# Reading a Minibinder Interface with YxiS

The target, YxiS: MGRKEMEEQIIENYQRDEQMMILVFAQWCVNHDLDPVELYLRAYPDQSSNPALQQAIELTVPKEEAGDIPDDTLLGVLSMFGNEDLAFVVTEEIKRTRQTKQRK

The starting minibinder, 94 residues: NMSKMARKIVKKVEKKFKELDKFREKHKKETEEALENGDPFIMLMLTLFGMFKNILQFEIYLHLKKGEITEDEFYELVDLANKLHEKYVKKVLN

Co-folded model of the target and the binder:
């Protein structure tokens, strides 16, 4: 494989993985009955739209058809891509869910 | 002989894979249960290792574009990331 083809593959792999990260986030939200648009806007209030997020939402399935996405897995993926503000919002939602379960 | 920058990148890549291995250890019971129960968690763990390798190779590519490493060093570092990925994937499946 030549240098140019290897560089293109590395870029394509990164872009594909970034799209996968967004899908994992969106599906995690669906699995927890959360609105991915609302959480995303909480993390990035200056962004009025995100076409990649809208595309990811269209690919989600109902939580009954999805496999579990562990909280630590989502947080790990977000951190790999440097999405610390979104990871913070997710962490706050995890805390709220655990507090609600403990009361019940 | 690798340059000073390339040796620094080797150490970073090795350190990052060790951090990922600690994440693997933290989830070892979950992984073992997933294998026994046919749970797709194992595929999720493997996906994380693949994403991590791809991110490191993208960073190595950026070092090349900045002129911080040579073309030969680029190929060696990309290959190092591939080899470490393969090594640690075997640990997930073990």
């Amino acid at each position: 494989m030549g240098r140019k083809e290897m560089e293109e593959q590395i870029i394509e792999n990164y872009q594909r993985d970034e799209q996968m990260m967004i899908l994992v986030f969106a599906q995690w939200c669906v699995n927890h009955d959360l609105d991915p648009v609302e959480l995303y806007l909480r993390a990035y209030p200056d962004q009025s739209s995100n076409p990649a997020l809208q595309q990811a939402i269209e690919l989600t399935v109902p939580k009954e058809e999805a496999g579990d996405i562990p909280d630590d897995t989502l947080l790990g993926v977000l951190s790999m891509f440097g999405n610390e503000d979104l990871a913070f919002v997710v962490t706050e939602e995890i805390k709220r869910t655990r507090q609600t379960k403990q009361r019940k | 002989n690798m340059s000073k920058m390339a040796r620094k990148i080797v150490k970073k890549v090795e350190k990052k894979f060790k951090e990922l291995d600690k994440f693997r250890e933290k989830h070892k019971k979950e992984t073992e249960e997933a294998l026994e129960n046919g749970d797709p968690f194992i595929m999720l763990m493997l996906t994380l290792f693949g994403m991590f390798k791809n991110i490191l190779q993208f960073e190595i590519y950026l070092h090349l574009k900045k002129g911080e490493i040579t073309e030969d060093e680029f190929y060696e570092l990309v290959d190092l990331a591939n080899k470490l990925h393969e090594k640690y994937v075997k640990k997930v499946l073990n």

The site on YxiS is mostly helical. It offers nonpolar surface at M6, I10, I11, Y14, M20, V77, M80 and F81, alongside charges at R3, E7, D17 and D72. All structures and binding effects here are computed, not measured.

Each round changes the running best, initially the starting design. Residues belong to the binder unless marked as the target's.

## Round 1

Problem: In helix 2, I55 rests against target Y14, M80 and F81, and Q57 against target I10. What do I55L and Q57Y do to the strength of the complex?

Solution: They are predicted to weaken it, so neither is kept. Y57 still meets target I10, but L55 loses target F81, and Y75 loses its hold on target R3. Leucine's shape may fit less well, though either change could be responsible.

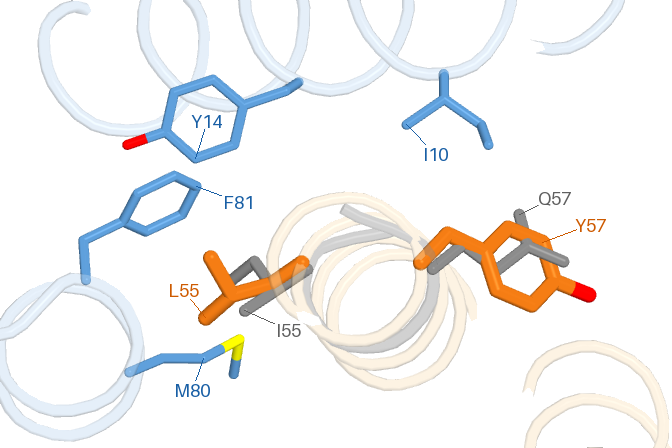
I55L and Q57Y beside target I10, Y14, M80 and F81, with old side chains gray, new ones orange and target residues blue. Dashes in these pictures mark polar contacts in a single prediction; the text counts only contacts that most of the models share.

## Round 2

Problem: In helix 2, F41 grazes target P70, while F58 lies against target I10 and Y14. I'm tempted to drop F41Y with F58L from the panel. Would that mean missing a better binder?

Solution: No, predicted binding is about the same, and the running best stands. Y41 settles against target P70, and L58 keeps phenylalanine's partners, suggesting that position 58 can manage without a ring.

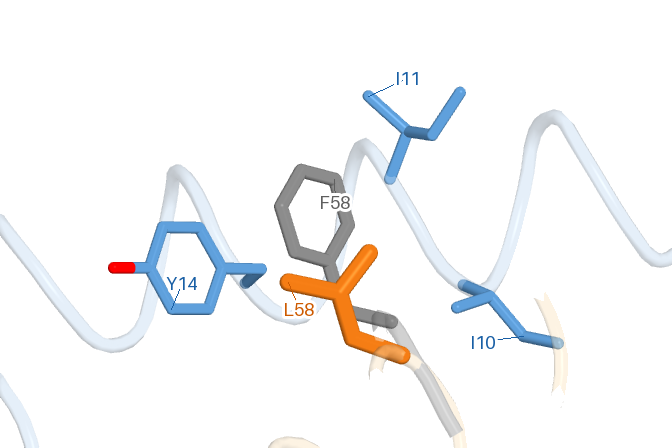
F58L with target I10, I11 and Y14.

## Round 3

Problem: Y61, in helix 2, touches target E7 and I11. Would the Y61H variant be predicted to bind less well than the running best?

Solution: No; comparable binding is predicted, and Y61 stays. Histidine keeps those contacts and adds a hydrogen bond to target E7. That bond may merely replace bonds to water.

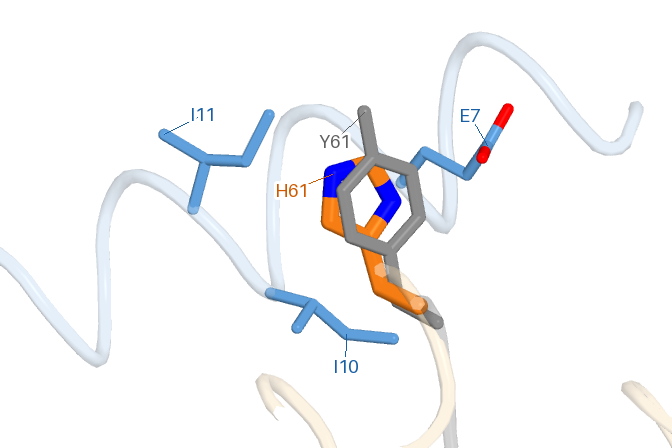
Y61H with target E7, I10 and I11.

## Round 4

Problem: M2, in a loop, has no lasting target contact; M51, in helix 2, meets target D17, M20 and V77. What do M2L and M51F do to the complex's strength?

Solution: Nothing notable is predicted, and neither is kept. L2 remains uninvolved, while F51 additionally reaches target M80 and F81. There seems to be room for a ring, but wider contact need not mean a better design.

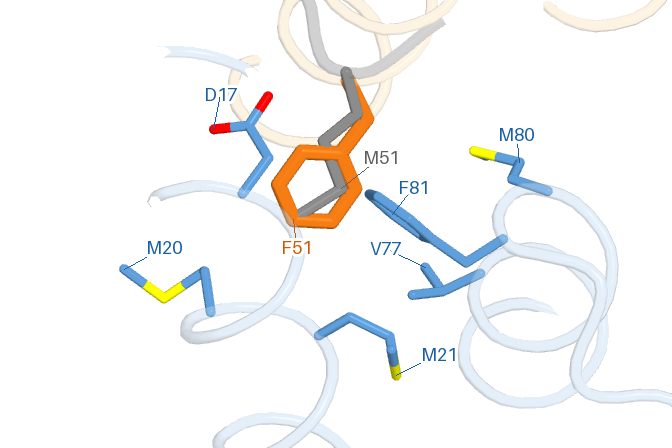
M51F with target D17, M20, V77, M80 and F81.

## Round 5

Problem: H27, in helix 1, only brushes target D72, as G50, in helix 2, does target D17. If I drop H27K with G50S, do I miss a better binder?

Solution: Yes, keep the pair; predicted binding improves, making this the running best. K27 forms a salt bridge with target D72, S50 remains marginal, and L20 reaches target M80. Lysine is longer and more reliably positive than histidine, a plausible explanation, although the changes are not separated.

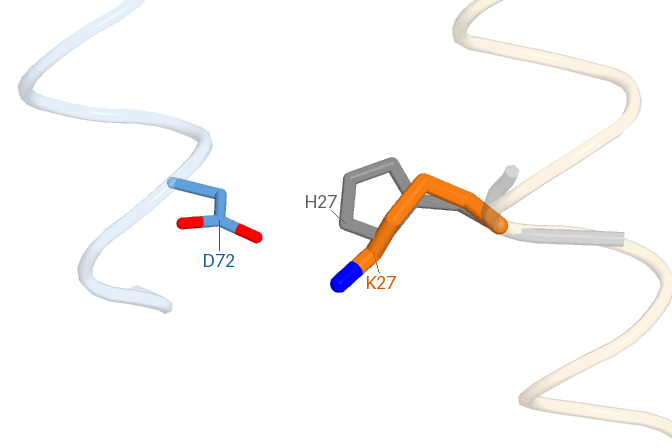
H27K with target D72.

## Round 6

Problem: S50 grazes target D17, and I55 contacts target Y14, M80 and F81. Is weaker binding expected from S50E with I55A?

Solution: Yes, weaker binding is predicted, and both are set aside. A55 scarcely reaches target Y14, L48 loses target M80, and M51 loses target V77. Alanine probably underfills the patch, while E50, still just brushing target D17, may add charge repulsion.

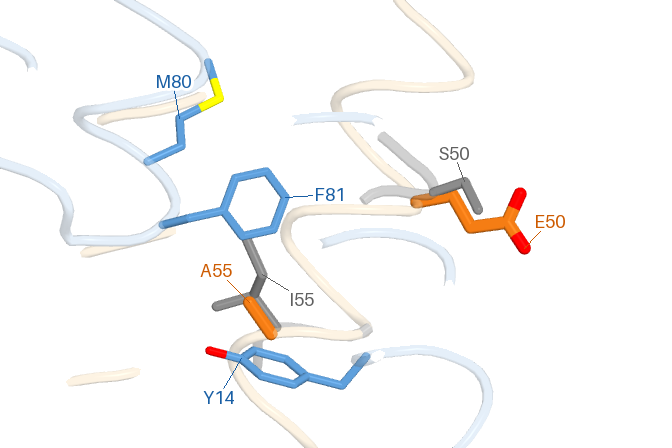
I55A and S50E with target Y14, M80 and F81.

## Round 7

Problem: F52, in helix 2, touches target M80. E71, in helix 3, lies against target R3 and forms a salt bridge with it. How do F52L and E71I affect the complex?

Solution: They are predicted to strengthen it, and both enter the running best. L52 retains target M80, and I71 touches target R3 without the bridge. L64 slips from that arginine, and Y75 loses its hydrogen bond to the arginine's backbone. These contacts do not explain the gain.

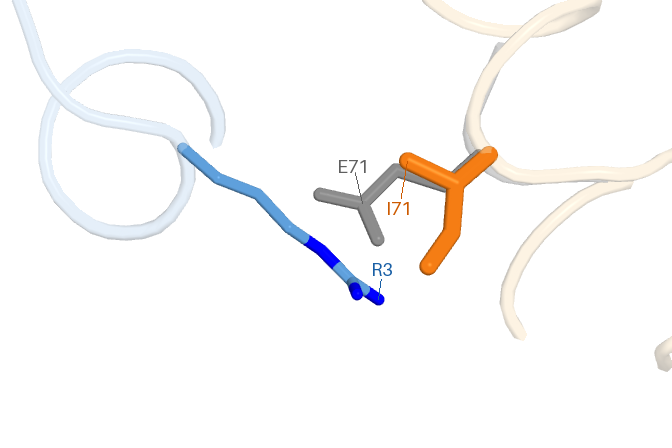
E71I with target R3.

## Round 8

Problem: I55 sits against target Y14, M80 and F81; L64, further along helix 2, skims target R3 and E7. Would skipping I55K with L64N cost us a better binder?

Solution: No, drop them; predicted binding declines. K55 loses target M80, although N64 hydrogen-bonds to target R3 and K65 gains a salt bridge with target E7. The cost of placing a charge among nonpolar side chains may outweigh those additions.

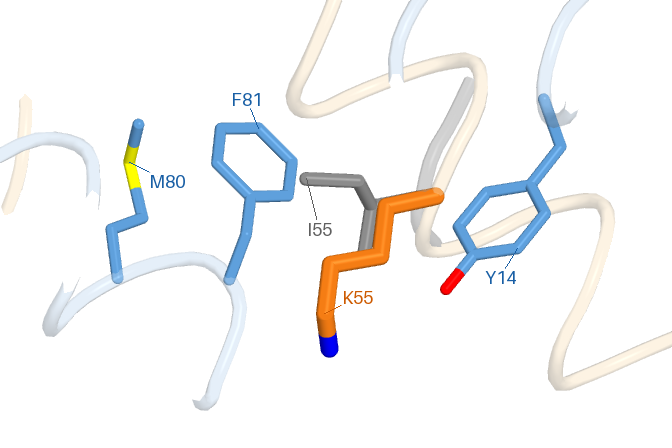
I55K with target Y14, M80 and F81.

## Round 9

Problem: I55 still meets target Y14, M80 and F81. Would a variant with I55V alone be expected to bind less well than the running best?

Solution: No; better binding is predicted, and V55 is carried forward. It keeps the same partners, while F23 regains contact with target D72. Valine branches like isoleucine but is a carbon smaller, which may let the helices seat more comfortably.

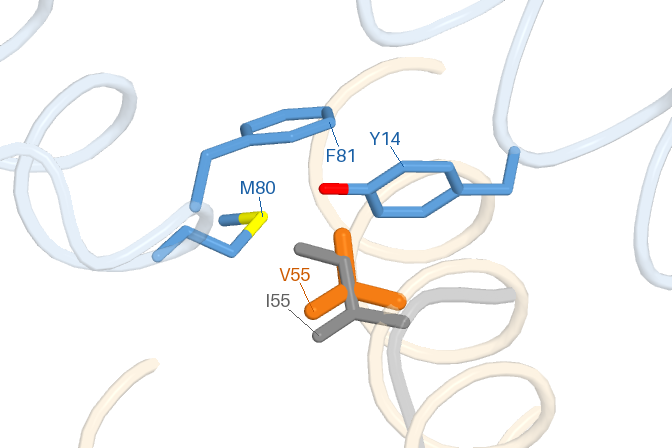
I55V with target Y14, M80 and F81.

## Round 10

Problem: L44, in helix 2, leans on target T73. What does L44F do to the strength of the complex?

Solution: It weakens the modelled complex, so leucine stays. F44 touches target T73 and finds no new partner. A rigid ring may be awkward here, though the contacts show no clear cause.

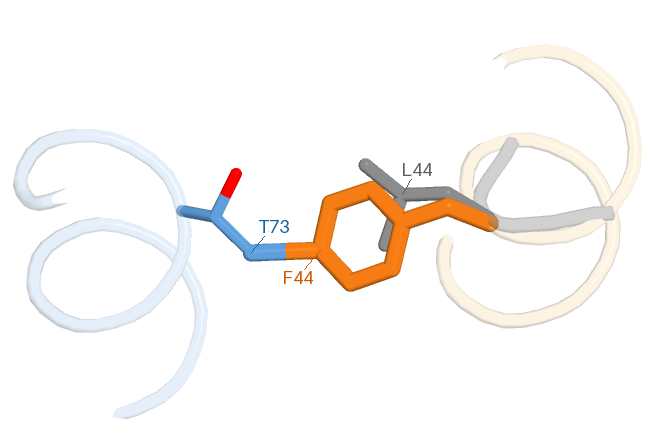
L44F with target T73.

## Round 11

Problem: In helix 2, L48 now only brushes target V77 and M80, while M51 contacts target D17 and M20. I'm tempted to omit L48W with M51S. Would I miss a better binder?

Solution: No, omit them; computed binding declines. W48 reaches target T73, G76 and M80, and S51 hydrogen-bonds to target D17 but loses target M20. F23 and L44 also lose their contacts. Tryptophan may displace its neighbours, or serine may leave nonpolar surface uncovered.

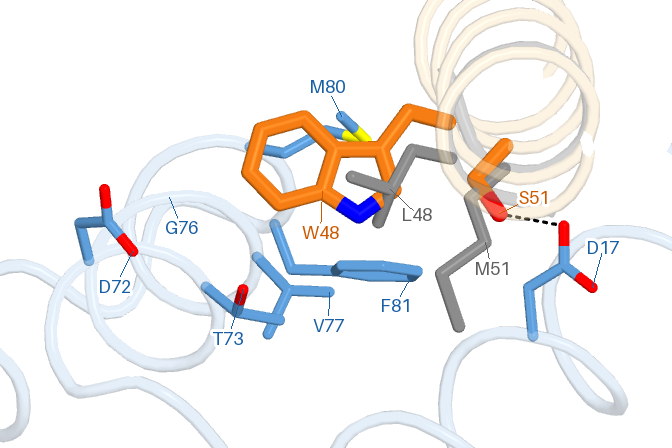
M51S and L48W with target D17, T73, G76, V77 and M80.

## Round 12

Problem: F23, in helix 1, rests on target D72; Y88, in helix 3, has no persistent target partner. Is the variant with F23L and Y88H predicted to bind less well?

Solution: No; comparable binding is expected, and the running best stands. L23 still touches target D72, and K26 gains a salt bridge to it. L20 and L48 meet target M80 as V55 loses it. The ring at 23 appears dispensable.

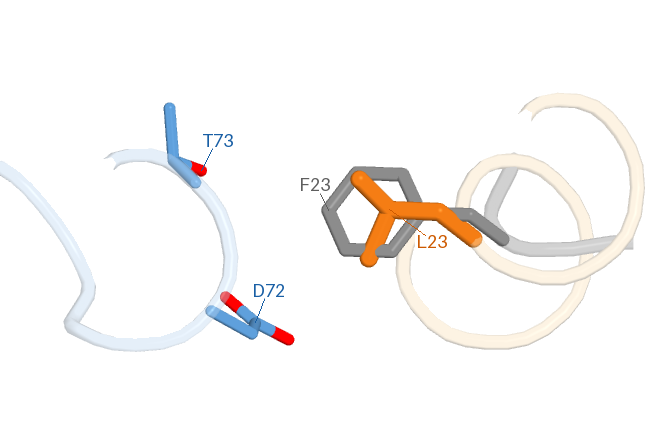
F23L with target D72 and T73.

## Round 13

Problem: N54, in helix 2, touches target N13 and hydrogen-bonds to target D17. V55 meets target Y14, M80 and F81. What do N54G and V55E do to the complex?

Solution: They are predicted to weaken it greatly, and neither is kept. G54 loses the hydrogen bond, and E55 retains only target F81. Glycine can destabilize a helix, and burying a carboxylate is costly; either or both could account for the drop.

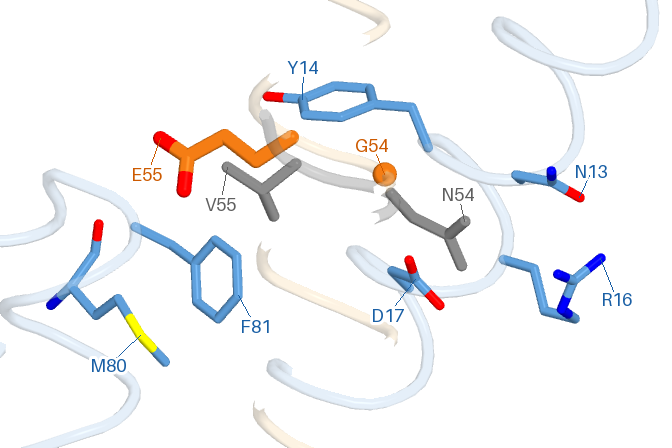
V55E and N54G with target N13, Y14, D17, M80 and F81.

## Round 14

Problem: M51 lies against target D17 and M20. If I strike M51V from the panel, am I losing a better binder?

Solution: No, drop it; predicted binding falls. V51 keeps target D17 and gains target M80 and F81, but loses target M20. Serine also loses that contact, whereas phenylalanine preserves it, so reaching target M20 may be what counts.

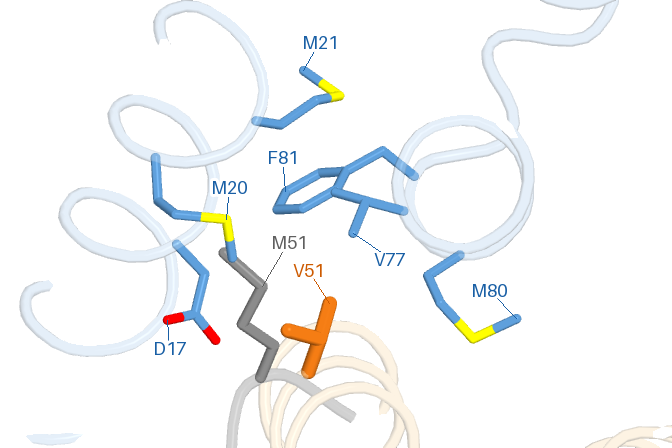
M51V with target D17, M20, M80 and F81.

## Round 15

Problem: N54 contacts target N13 and hydrogen-bonds to target D17; F74, in helix 3, covers target M6 and I10. Would weaker binding be expected from N54F with F74Y?

Solution: Yes, far weaker binding is predicted, and both are discarded. The binder sits differently, with F54 against target Y14, M20, V24, V77 and F81, and Y74 keeping only target I10. Replacing a small hydrogen-bonding group with a bulky ring may upset the alignment, though F74Y could contribute.

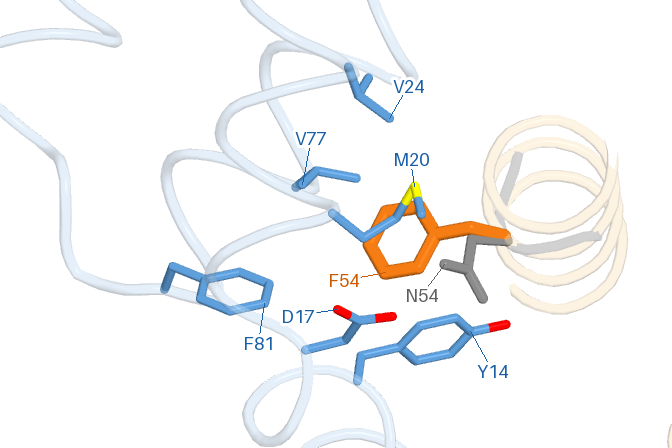
N54F with target Y14, D17, M20, V24, V77 and F81, the old binder superimposed on the new pose.

## Round 16

Problem: L64 grazes target R3 and E7, and I71 rests against target R3. What do L64Y and I71E do to the complex's strength?

Solution: Nothing notable, by prediction, so the running best stands. Y64 touches target R3, E71 restores the salt bridge, and Y75 again hydrogen-bonds to that arginine's backbone. These polar gains may only repay the cost of shedding water.

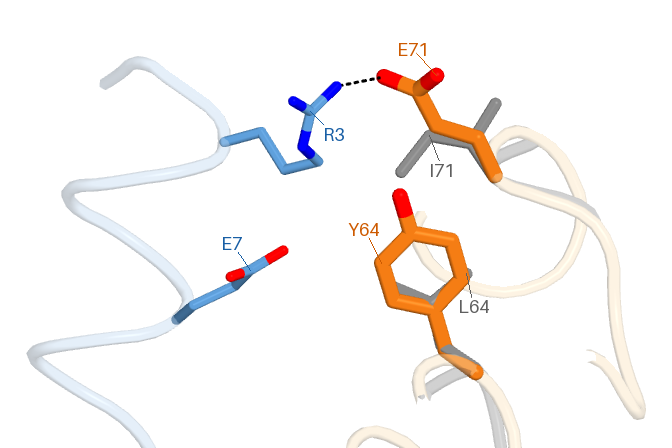
L64Y and I71E with target R3 and E7.

## Round 17

Problem: L44 contacts target T73, and I71 target R3. I'm tempted to drop L44M with I71E. Would that mean missing a better binder?

Solution: No, modelled binding is about the same, and neither is adopted. M44 keeps target T73, perhaps adapting more readily than phenylalanine, and E71 regains its bridge. Restoring glutamate again makes little apparent difference, hinting that F52L matters in round 7, though no variant isolates it.

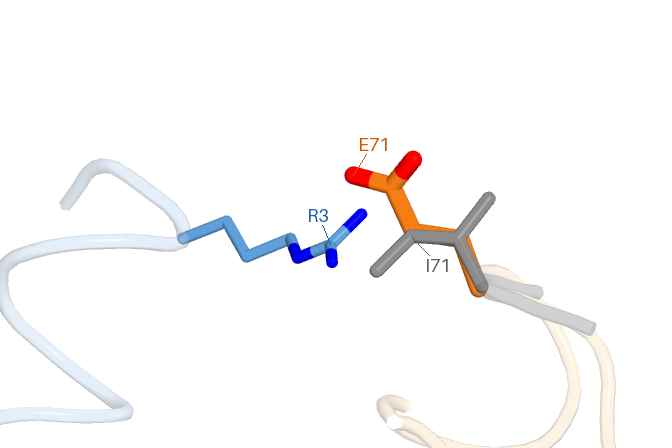
I71E with target R3.

## What YxiS wants from a binder

The overall best design comes from round 9: NMSKMARKIVKKVEKKFKELDKFREKKKKETEEALENGDPFIMLMLTLFSMLKNVLQFEIYLHLKKGEITIDEFYELVDLANKLHEKYVKKVLN

It carries H27K, G50S, F52L, I55V and E71I. It is predicted to bind far better than the start, with a confidently modelled interface.

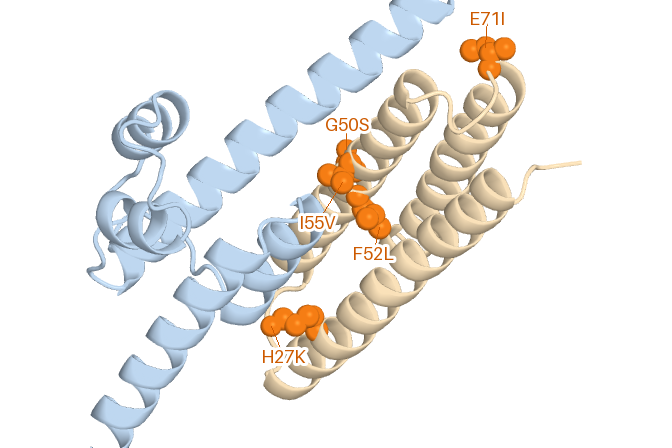
The final complex, with the target pale blue, the binder pale orange and side chains that differ from the start as orange spheres.

The predictions favor an interface centred on binder helix 2. Position 55 wants a compact, branched, nonpolar side chain against target Y14, M80 and F81: valine beats isoleucine, while variants carrying leucine, alanine, lysine or glutamate fare worse, each alongside another change. Position 51 favors a nonpolar side chain long enough to reach target M20, such as methionine or phenylalanine. At 54, the predictions favor asparagine, hydrogen-bonded to target D17; both paired changes that remove it fare far worse.

Around this centre, the best design places L52 on target M80, F58 and F74 around target I10, and K27 opposite target D72. Leucine or methionine suits position 44. Positions 23, 58, 61 and 71 appear tolerant of the alternatives tried, and extra polar bonds to target R3 or E7 bring no evident reward.

The predictions argue against charge at 55, short side chains at 51, glycine or a bulky ring at 54, and phenylalanine at 44. Overall, they favor well-fitted side chains over simply adding contacts.